# A nanobody against a bacterial ArsR-type protein

The starting design is a nanobody of 121 residues for which modelling finds no reliable position on its target, a bacterial HTH arsR-type domain-containing protein.

Target sequence: MVSDPLLLYKALSEETRLKSLLLMQQQGELCVCDLMNALNLSQPKVSRHLAELRKHGLVLDDRRGKWVYYRINPHLEGWVQQILKITLEHNFSVIKKEVSAINSMSCSNDD

Starting nanobody: EVQLVESGGGLVQPGGSLTLSCAASGFTFSINPMAWYRQAPGKKRELVAGINRDEVTYYADSVKGRFTISRDNAKNSVYLQMNSLRAEDTAVYYCAALEIDRETGRRSEYWGQGTLVTVSS

Predicted starting complex, target first:
């Protein structure tokens, strides 16, 4: 679990990880394909950044059927939670296009 | 059947206030993010405010500091308190929900019919 400010800010100072955290905060939870669609990135790249976030305890994963969902870790220290909350509250424009992309698509197996 | 029903729109003078309400049914309200969008004549629909399942809120720059979104999970309702209204806030306001099927990952986007807010002298 991240409690070192330097590690936190290093984790946040990458566009894919920052947008992923803001999108998870805005949506509540996301799967990998949501992030691939929203960020227009390959699965390996998205998965690498999610692994980095998980390594620091910033996100939790939860398998539901065939899909893995990611959310902000609800057990983060209060100051870390507030940083993420305030960032989204004041900076929604950073993810405006990505939110539109998520809302128009779904994570499905093609049947 | 998912239903989103907005209410509370009307005519108000600049500087005035209104509270919009949206009653939701037909899905698991408490776990899904909710939002207010608006559309003025001849303009694209734009986000006004949103709120996630943990009551984390976010706002468009144009309304920040003047509007407050909230939710009441016991009543399956989302609210928009609009203060210090301006002529540019005139629009049809829409309640929106995004439901994610937790087993398949499919998203369903639901919209209300809208409620008109007119701000004029």

All structures, and all verdicts on whether binding improves, weakens or holds, are computed rather than measured. Residues are numbered sequentially along each chain, with no antibody scheme. Each step makes replacements in the baseline, the best nanobody so far.

## CDR2 and the far end of CDR3

What happens when Tyr58Trp in CDR2 and Glu109Tyr in CDR3 replace residues that have no dependable contacts yet?

The pair is predicted to bind better and becomes the baseline. The nanobody now has a defined position: Trp58 rests against target Gln26, Leu88 and Phe92, while Tyr109 hydrogen-bonds to the side chain and backbone of target Asn103 and touches target Cys107. The broad indole plausibly suits the leucine and phenylalanine patch, though this step cannot divide the credit.

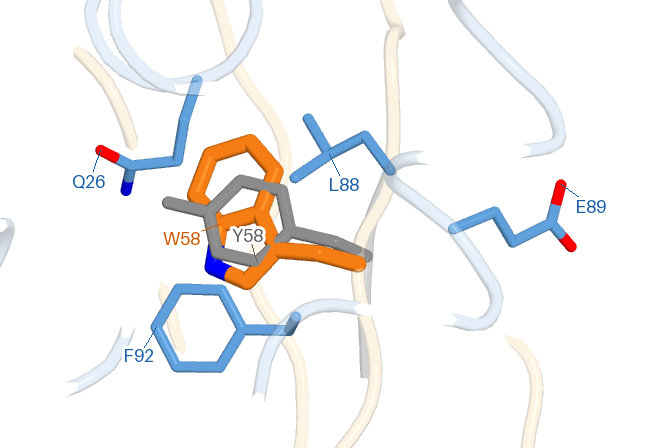
Tyr58Trp, with the old side chain in gray, the new one in orange, and target Gln26, Leu88, Glu89 and Phe92 in blue. The close-ups each come from a single predicted structure, whose polar contacts are dashed; the description keeps to bonds found in a majority of the models.

How do Asn52Ser, Arg107His and Tyr109Met fare together? Binder Asn52 hydrogen-bonds to the backbone of target Gln25, and binder Tyr109 to target Asn103. Binder Arg107 forms a salt bridge with target Asp34, hydrogen-bonds to target Gln27 and lies against target Ile102 and Ser106.

Predicted binding is far worse, and the baseline stays. The variant has no reliable placement. Serine and histidine may be too short to reach the old partners, and methionine lacks tyrosine's hydroxyl, but any of these could be responsible.

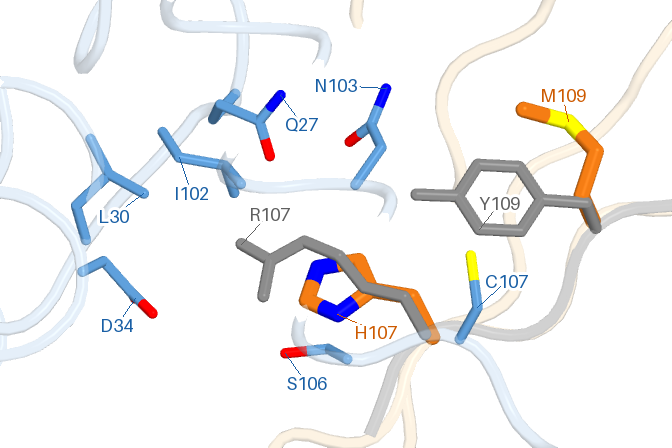
Arg107His and Tyr109Met overlaid on the earlier pose, with target Gln27, Asp34, Ile102, Asn103, Ser106 and Cys107.

What comes of Thr57Arg with Tyr59Phe? The threonine grazes target Leu88 and Glu89, and the tyrosine leans on that glutamate.

This design is predicted to bind better, so both replacements carry forward. Their contacts look unchanged, while binder Arg107 gains a hydrogen bond to the backbone of target Glu29 and leaves target Ser106. A positive charge near target Glu89 may help, although the local contacts do not explain the gain.

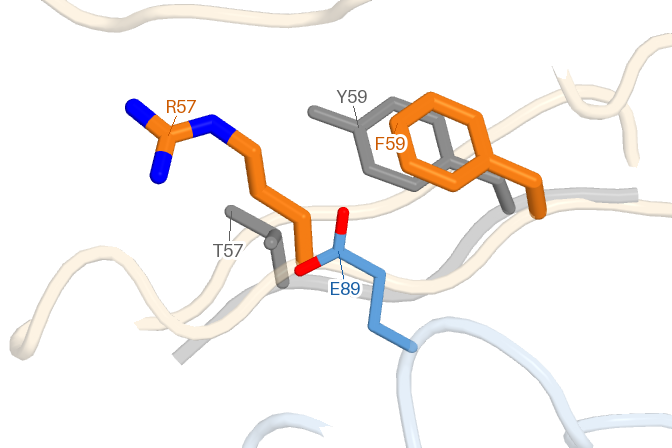
Thr57Arg and Tyr59Phe beside target Glu89.

## CDR1 and the middle of CDR3

Does Asn32Gln matter, at a CDR1 position with no lasting target contact?

Binding is predicted to stay about the same, and the replacement is not kept. The longer amide finds no steady partner either. Backbone-mediated hydrogen bonds from binder Arg102, Thr104 and Arg107 to target Arg64, Tyr69 and Glu29, respectively, disappear, suggesting that they contribute little.

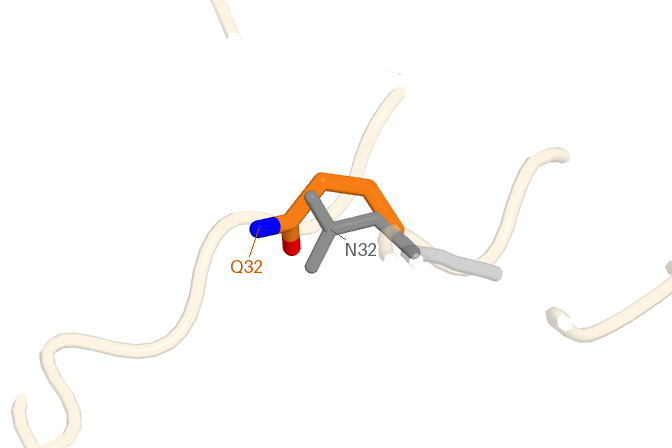
Asn32Gln, with no target residue near enough to draw.

What does Arg106Asn do, given that the arginine forms a salt bridge with target Asp110?

Predicted binding is essentially unchanged, and the baseline keeps arginine. The asparagine touches and hydrogen-bonds to target Ser106. Binder Arg102 gains a salt bridge with target Glu29, binder Arg107 meets target Asn103, and the bonds lost in the previous step vanish here too. Gains and losses may cancel, or the original bridge may be worth little.

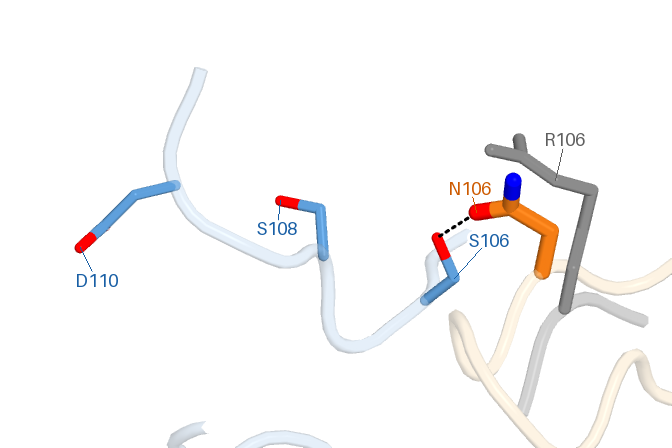
Arg106Asn with target Ser106, Ser108 and Asp110.

How does Ile100Tyr fare, where the isoleucine only brushes target Gln27?

The variant is predicted to bind better and takes over as baseline. Its tyrosine lies against target Glu29 and hydrogen-bonds to it. Binder Arg102 gains salt bridges with target Glu29 and Asp62, while binder Thr104 loses its bond to target Tyr69. This lone replacement earns the credit, probably because a long ring tipped with a hydrogen-bond donor can engage an acidic residue as isoleucine cannot.

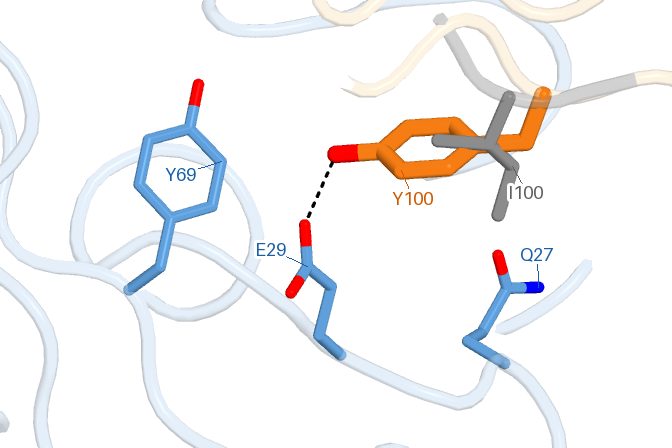
Ile100Tyr with target Gln27, Glu29 and Tyr69.

## CDR2 against the target helices

What follows from Val56Ile combined with the reversions Arg57Thr and Phe59Tyr? The valine sits against target Gln25 and Lys85. The arginine and phenylalanine both touch target Glu89, with the arginine now making a backbone-to-backbone hydrogen bond to it.

The combination is predicted to bind worse and is dropped. Isoleucine and tyrosine keep their predecessors' contacts, but threonine only skims target Leu88 and Glu89. A looser hold on that glutamate is a plausible cause, though it is not isolated.

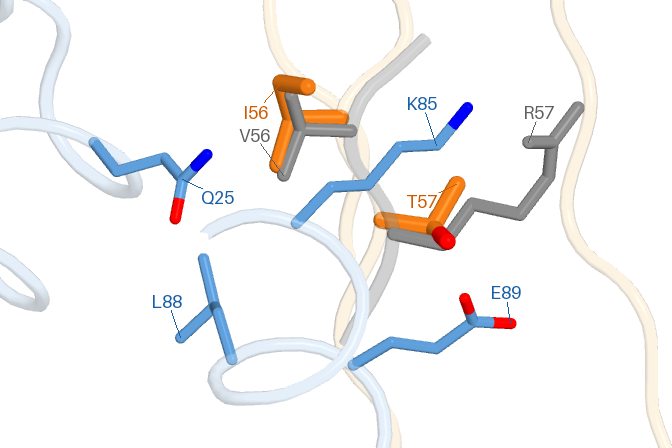
Val56Ile and Arg57Thr with target Gln25, Lys85, Leu88 and Glu89.

What is the effect of Trp58Phe, which changes the ring lying against target Gln26, Leu88 and Phe92?

Modelled binding is far worse, so tryptophan stays. Phenylalanine touches the same residues, while binder Tyr100 loses its hydrogen bond to target Glu29 and meets target Tyr69. The smaller ring probably fills the site less fully: having the same neighbours need not mean having the same fit.

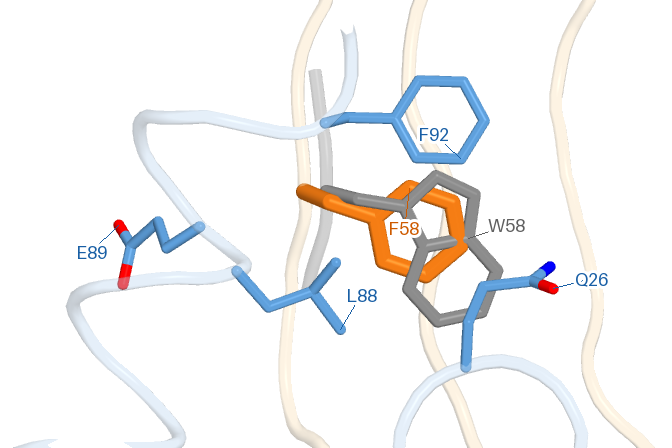
Trp58Phe with target Gln26, Leu88, Glu89 and Phe92.

How does the design respond to Arg57Trp and Phe59Met? Both old residues rest on target Glu89, and the arginine also bonds to its backbone.

It is predicted to bind far worse, with no dependable placement, and the baseline stands. Lost positive charge, added bulk or the missing phenyl ring could each be to blame.

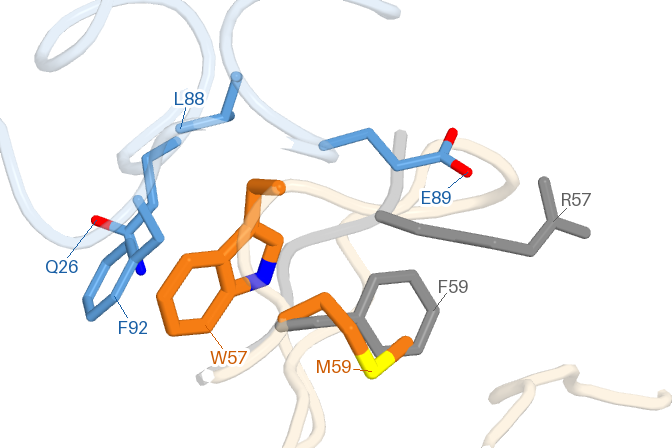
Arg57Trp and Phe59Met overlaid on the earlier pose, with target Gln26, Leu88, Glu89 and Phe92.

And Trp58Leu, which offers target Gln26, Leu88 and Phe92 an aliphatic side chain in place of the indole?

The prediction is far worse binding, and tryptophan is again retained. The nanobody no longer settles in a clear position. Hydrophobicity alone seems insufficient here, and the patch apparently needs a large, flat surface.

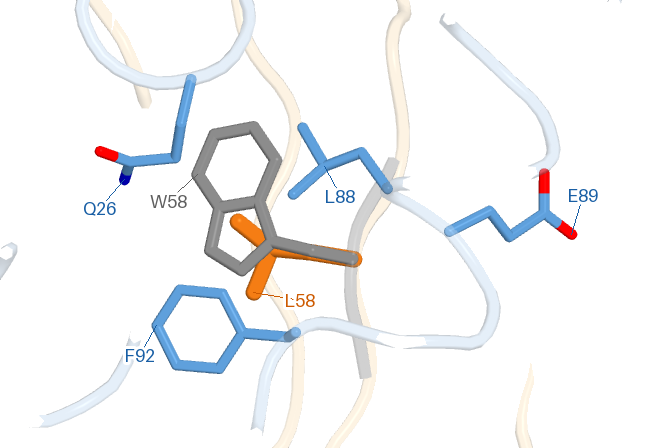
Trp58Leu overlaid on the earlier pose, with target Gln26, Leu88, Glu89 and Phe92.

## The rim and the CDR3 loop

What do Asn32Gln, Pro33Leu and Glu55Gly do together, when none of the old residues touches the target steadily?

This variant is predicted to bind far better and becomes the baseline. Its Gln32 rests on target Gln27, its Leu33 grazes target Gln26 and Gln27, and its Gly55 makes no steady contact. Binder Phe59 gains a backbone-to-backbone hydrogen bond with target Glu89.

Asn32Gln alone was neutral earlier, so the gain probably depends on its companions or the changed background. Removing proline and adding glycine may let the loops settle, and losing a negative charge may suit a site with several acidic residues. The modest new contacts do not fully explain so large a change.

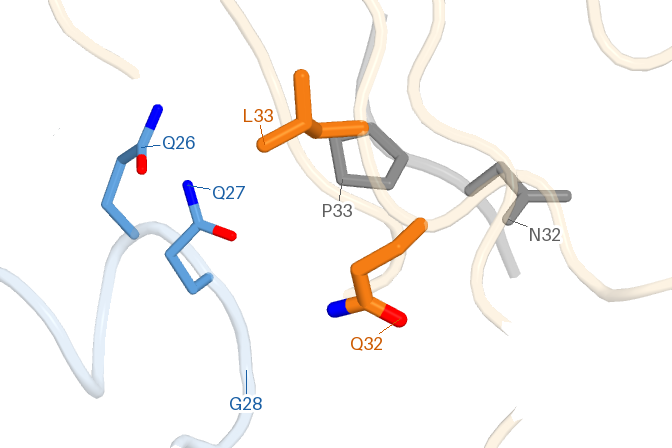
Asn32Gln and Pro33Leu with target Gln26, Gln27 and Gly28.

What results from Arg102Gly with Thr104Ser? The arginine forms salt bridges with target Glu29 and Asp62, touches target Arg64 and makes a backbone hydrogen bond to it, and lies near the like charges of target Arg64 and Arg71. The threonine just reaches target Tyr69.

Predicted binding holds about level, and the baseline is unchanged. Glycine keeps the backbone bond and serine the light touch. The lost salt bridges may be offset by relief from charge repulsion.

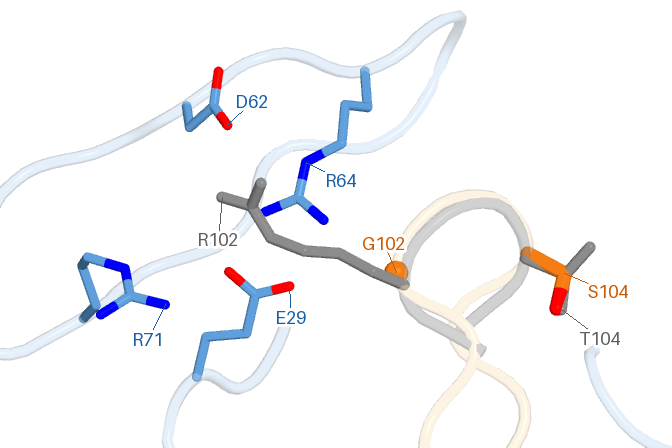
Arg102Gly and Thr104Ser with target Glu29, Asp62, Arg64 and Arg71.

## Around target Glu89 and Glu29

Where do Arg57Asn and Gly105Pro lead? In this baseline the arginine forms a salt bridge with target Glu89, and the glycine lightly contacts target Tyr69.

The pair is predicted to bind worse and is set aside. Asparagine still touches the glutamate but cannot pair charges with it, while proline sits against the tyrosine. The missing bridge is a likely cause, though proline could also strain CDR3.

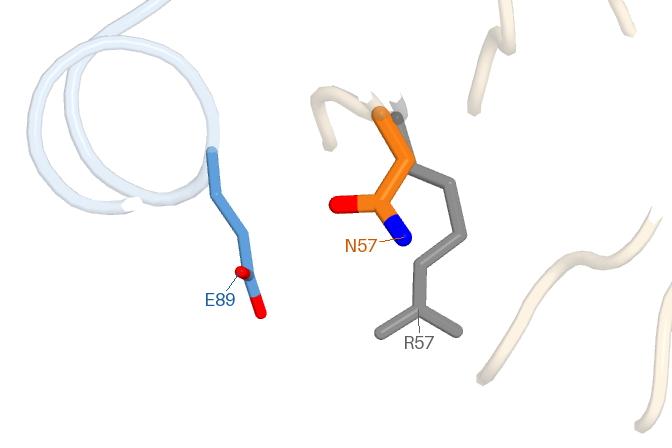
Arg57Asn beside target Glu89.

What about Trp58Tyr with Phe59Tyr? The tryptophan covers target Gln26, Leu88 and Phe92, and the phenylalanine touches target Glu89 and shares a backbone hydrogen bond with it.

Binding is predicted to be far worse, and neither is kept. Binder Tyr58 retains those neighbours and adds a hydrogen bond to target Gln26, and binder Tyr109 gains one to target Gln27. Binder Tyr59 stays against the glutamate but loses the backbone bond. Given the earlier single replacements, new polar contacts probably cannot make up for the indole.

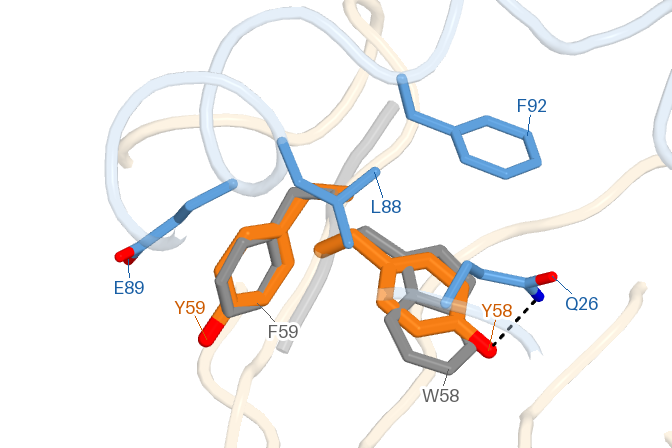
Trp58Tyr and Phe59Tyr with target Gln26, Leu88, Glu89 and Phe92.

How do Arg57Tyr and Tyr100Asn affect the design? The arginine pairs with target Glu89, and the old tyrosine lies against and hydrogen-bonds to target Glu29.

The variant is predicted to bind far worse, leaving the baseline in place. Its Tyr57 touches target Glu89 without a salt bridge, and its Asn100 scarcely reaches target Glu29. Binder Phe59 also loses hold of target Glu89, and binder Arg107 loses its bond to the backbone of target Glu29. Loosening both acidic sites at once may explain the size of the drop.

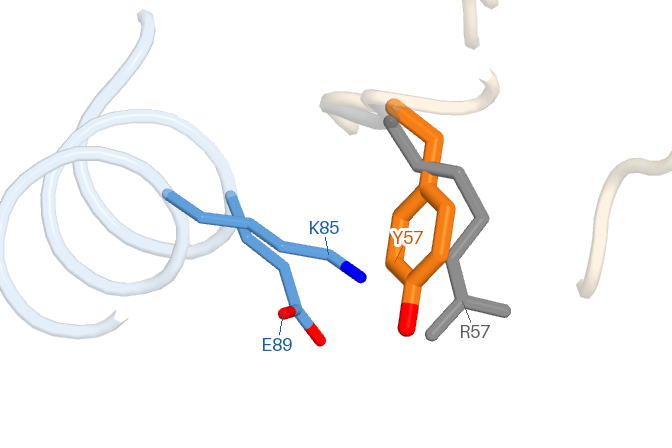
Arg57Tyr with target Lys85 and Glu89.

## Near the target's run of glutamines

What happens with Asn52Gly, Thr104Asp and Ser108Phe? The asparagine hydrogen-bonds to the backbone of target Gln25, the threonine brushes target Tyr69, and the serine has no steady partner.

Predicted binding is worse, so the baseline remains. Glycine loses the hydrogen bond, aspartate keeps the faint contact, and phenylalanine finds no lasting one. The lost bond is the simplest explanation, though the other replacements may contribute.

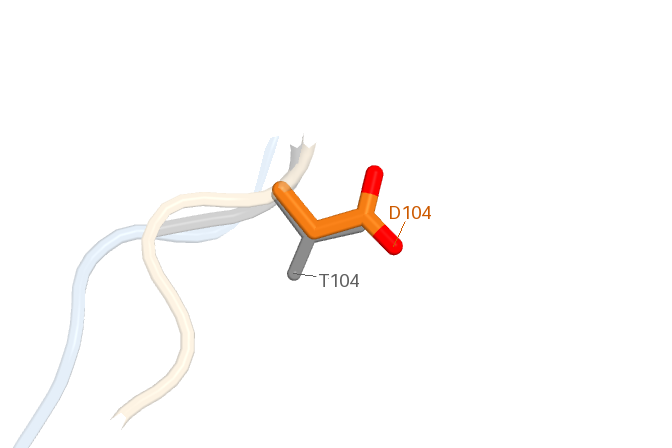
Thr104Asp, with no target residue near enough to draw.

What do Gln32Thr and Leu33Thr change? The glutamine rests on target Gln27, and the leucine skims target Gln26 and Gln27.

This design is predicted to bind worse and is not adopted. Neither threonine holds a target contact. Farther away, binder Phe59 loses its backbone bond to target Glu89, and binder Lys64 and Arg102 stop packing against target His90 and Arg64, respectively. These CDR1 positions may therefore help seat the whole nanobody.

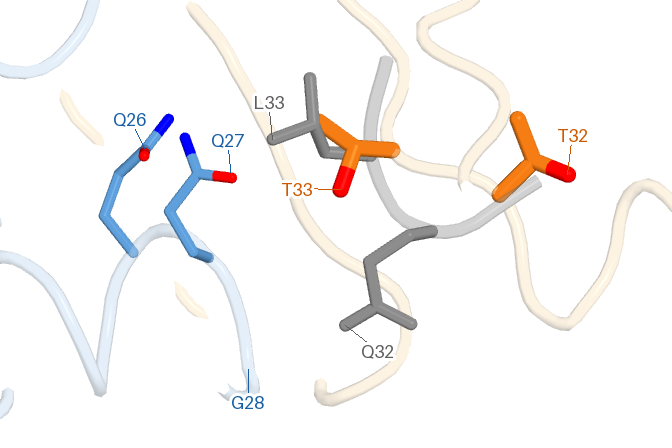
Gln32Thr and Leu33Thr with target Gln26, Gln27 and Gly28.

## The whole interface

The best design carries Asn32Gln, Pro33Leu, Glu55Gly, Thr57Arg, Tyr58Trp, Tyr59Phe, Ile100Tyr and Glu109Tyr. It is predicted to bind far better than the start, with a confidently modelled interface.

Final nanobody: EVQLVESGGGLVQPGGSLTLSCAASGFTFSIQLMAWYRQAPGKKRELVAGINRDGVRWFADSVKGRFTISRDNAKNSVYLQMNSLRAEDTAVYYCAALEYDRETGRRSYYWGQGTLVTVSS

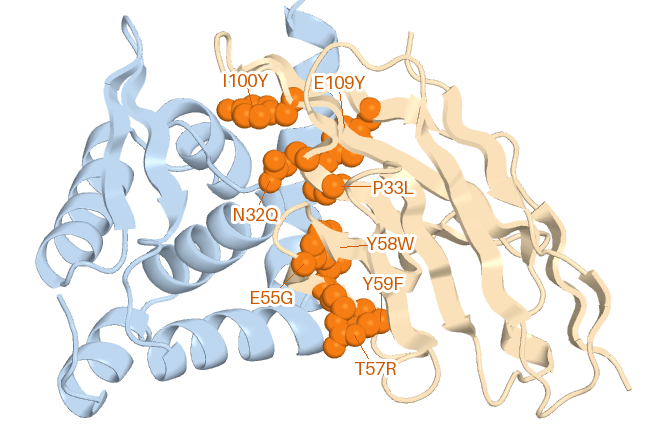
The final complex, with the target in pale blue, the binder in pale orange and side chains that differ from the start as orange spheres.

The predictions most clearly favor tryptophan at binder position 58, against target Gln26, Leu88 and Phe92, and tyrosine at binder position 100, hydrogen-bonded to target Glu29. On the less direct evidence of combined replacements, they favor a positive Arg57 and an aromatic Phe59 beside target Glu89, along with Gln32, Leu33 and Gly55 at the binder's rim. They also favor keeping the binder's polar contacts: Asn52 to the backbone of target Gln25, Arg107 to target Asp34 and Gln27, and Tyr109 to target Asn103.

The predictions disfavor smaller side chains at binder position 58, even aromatic ones, and combinations that remove the charge at 57 or shorten the residues at 32, 33, 52 or 100. The salt bridges of binder Arg102 and Arg106 appear dispensable, so the value of a charge pair seems to depend on its surroundings.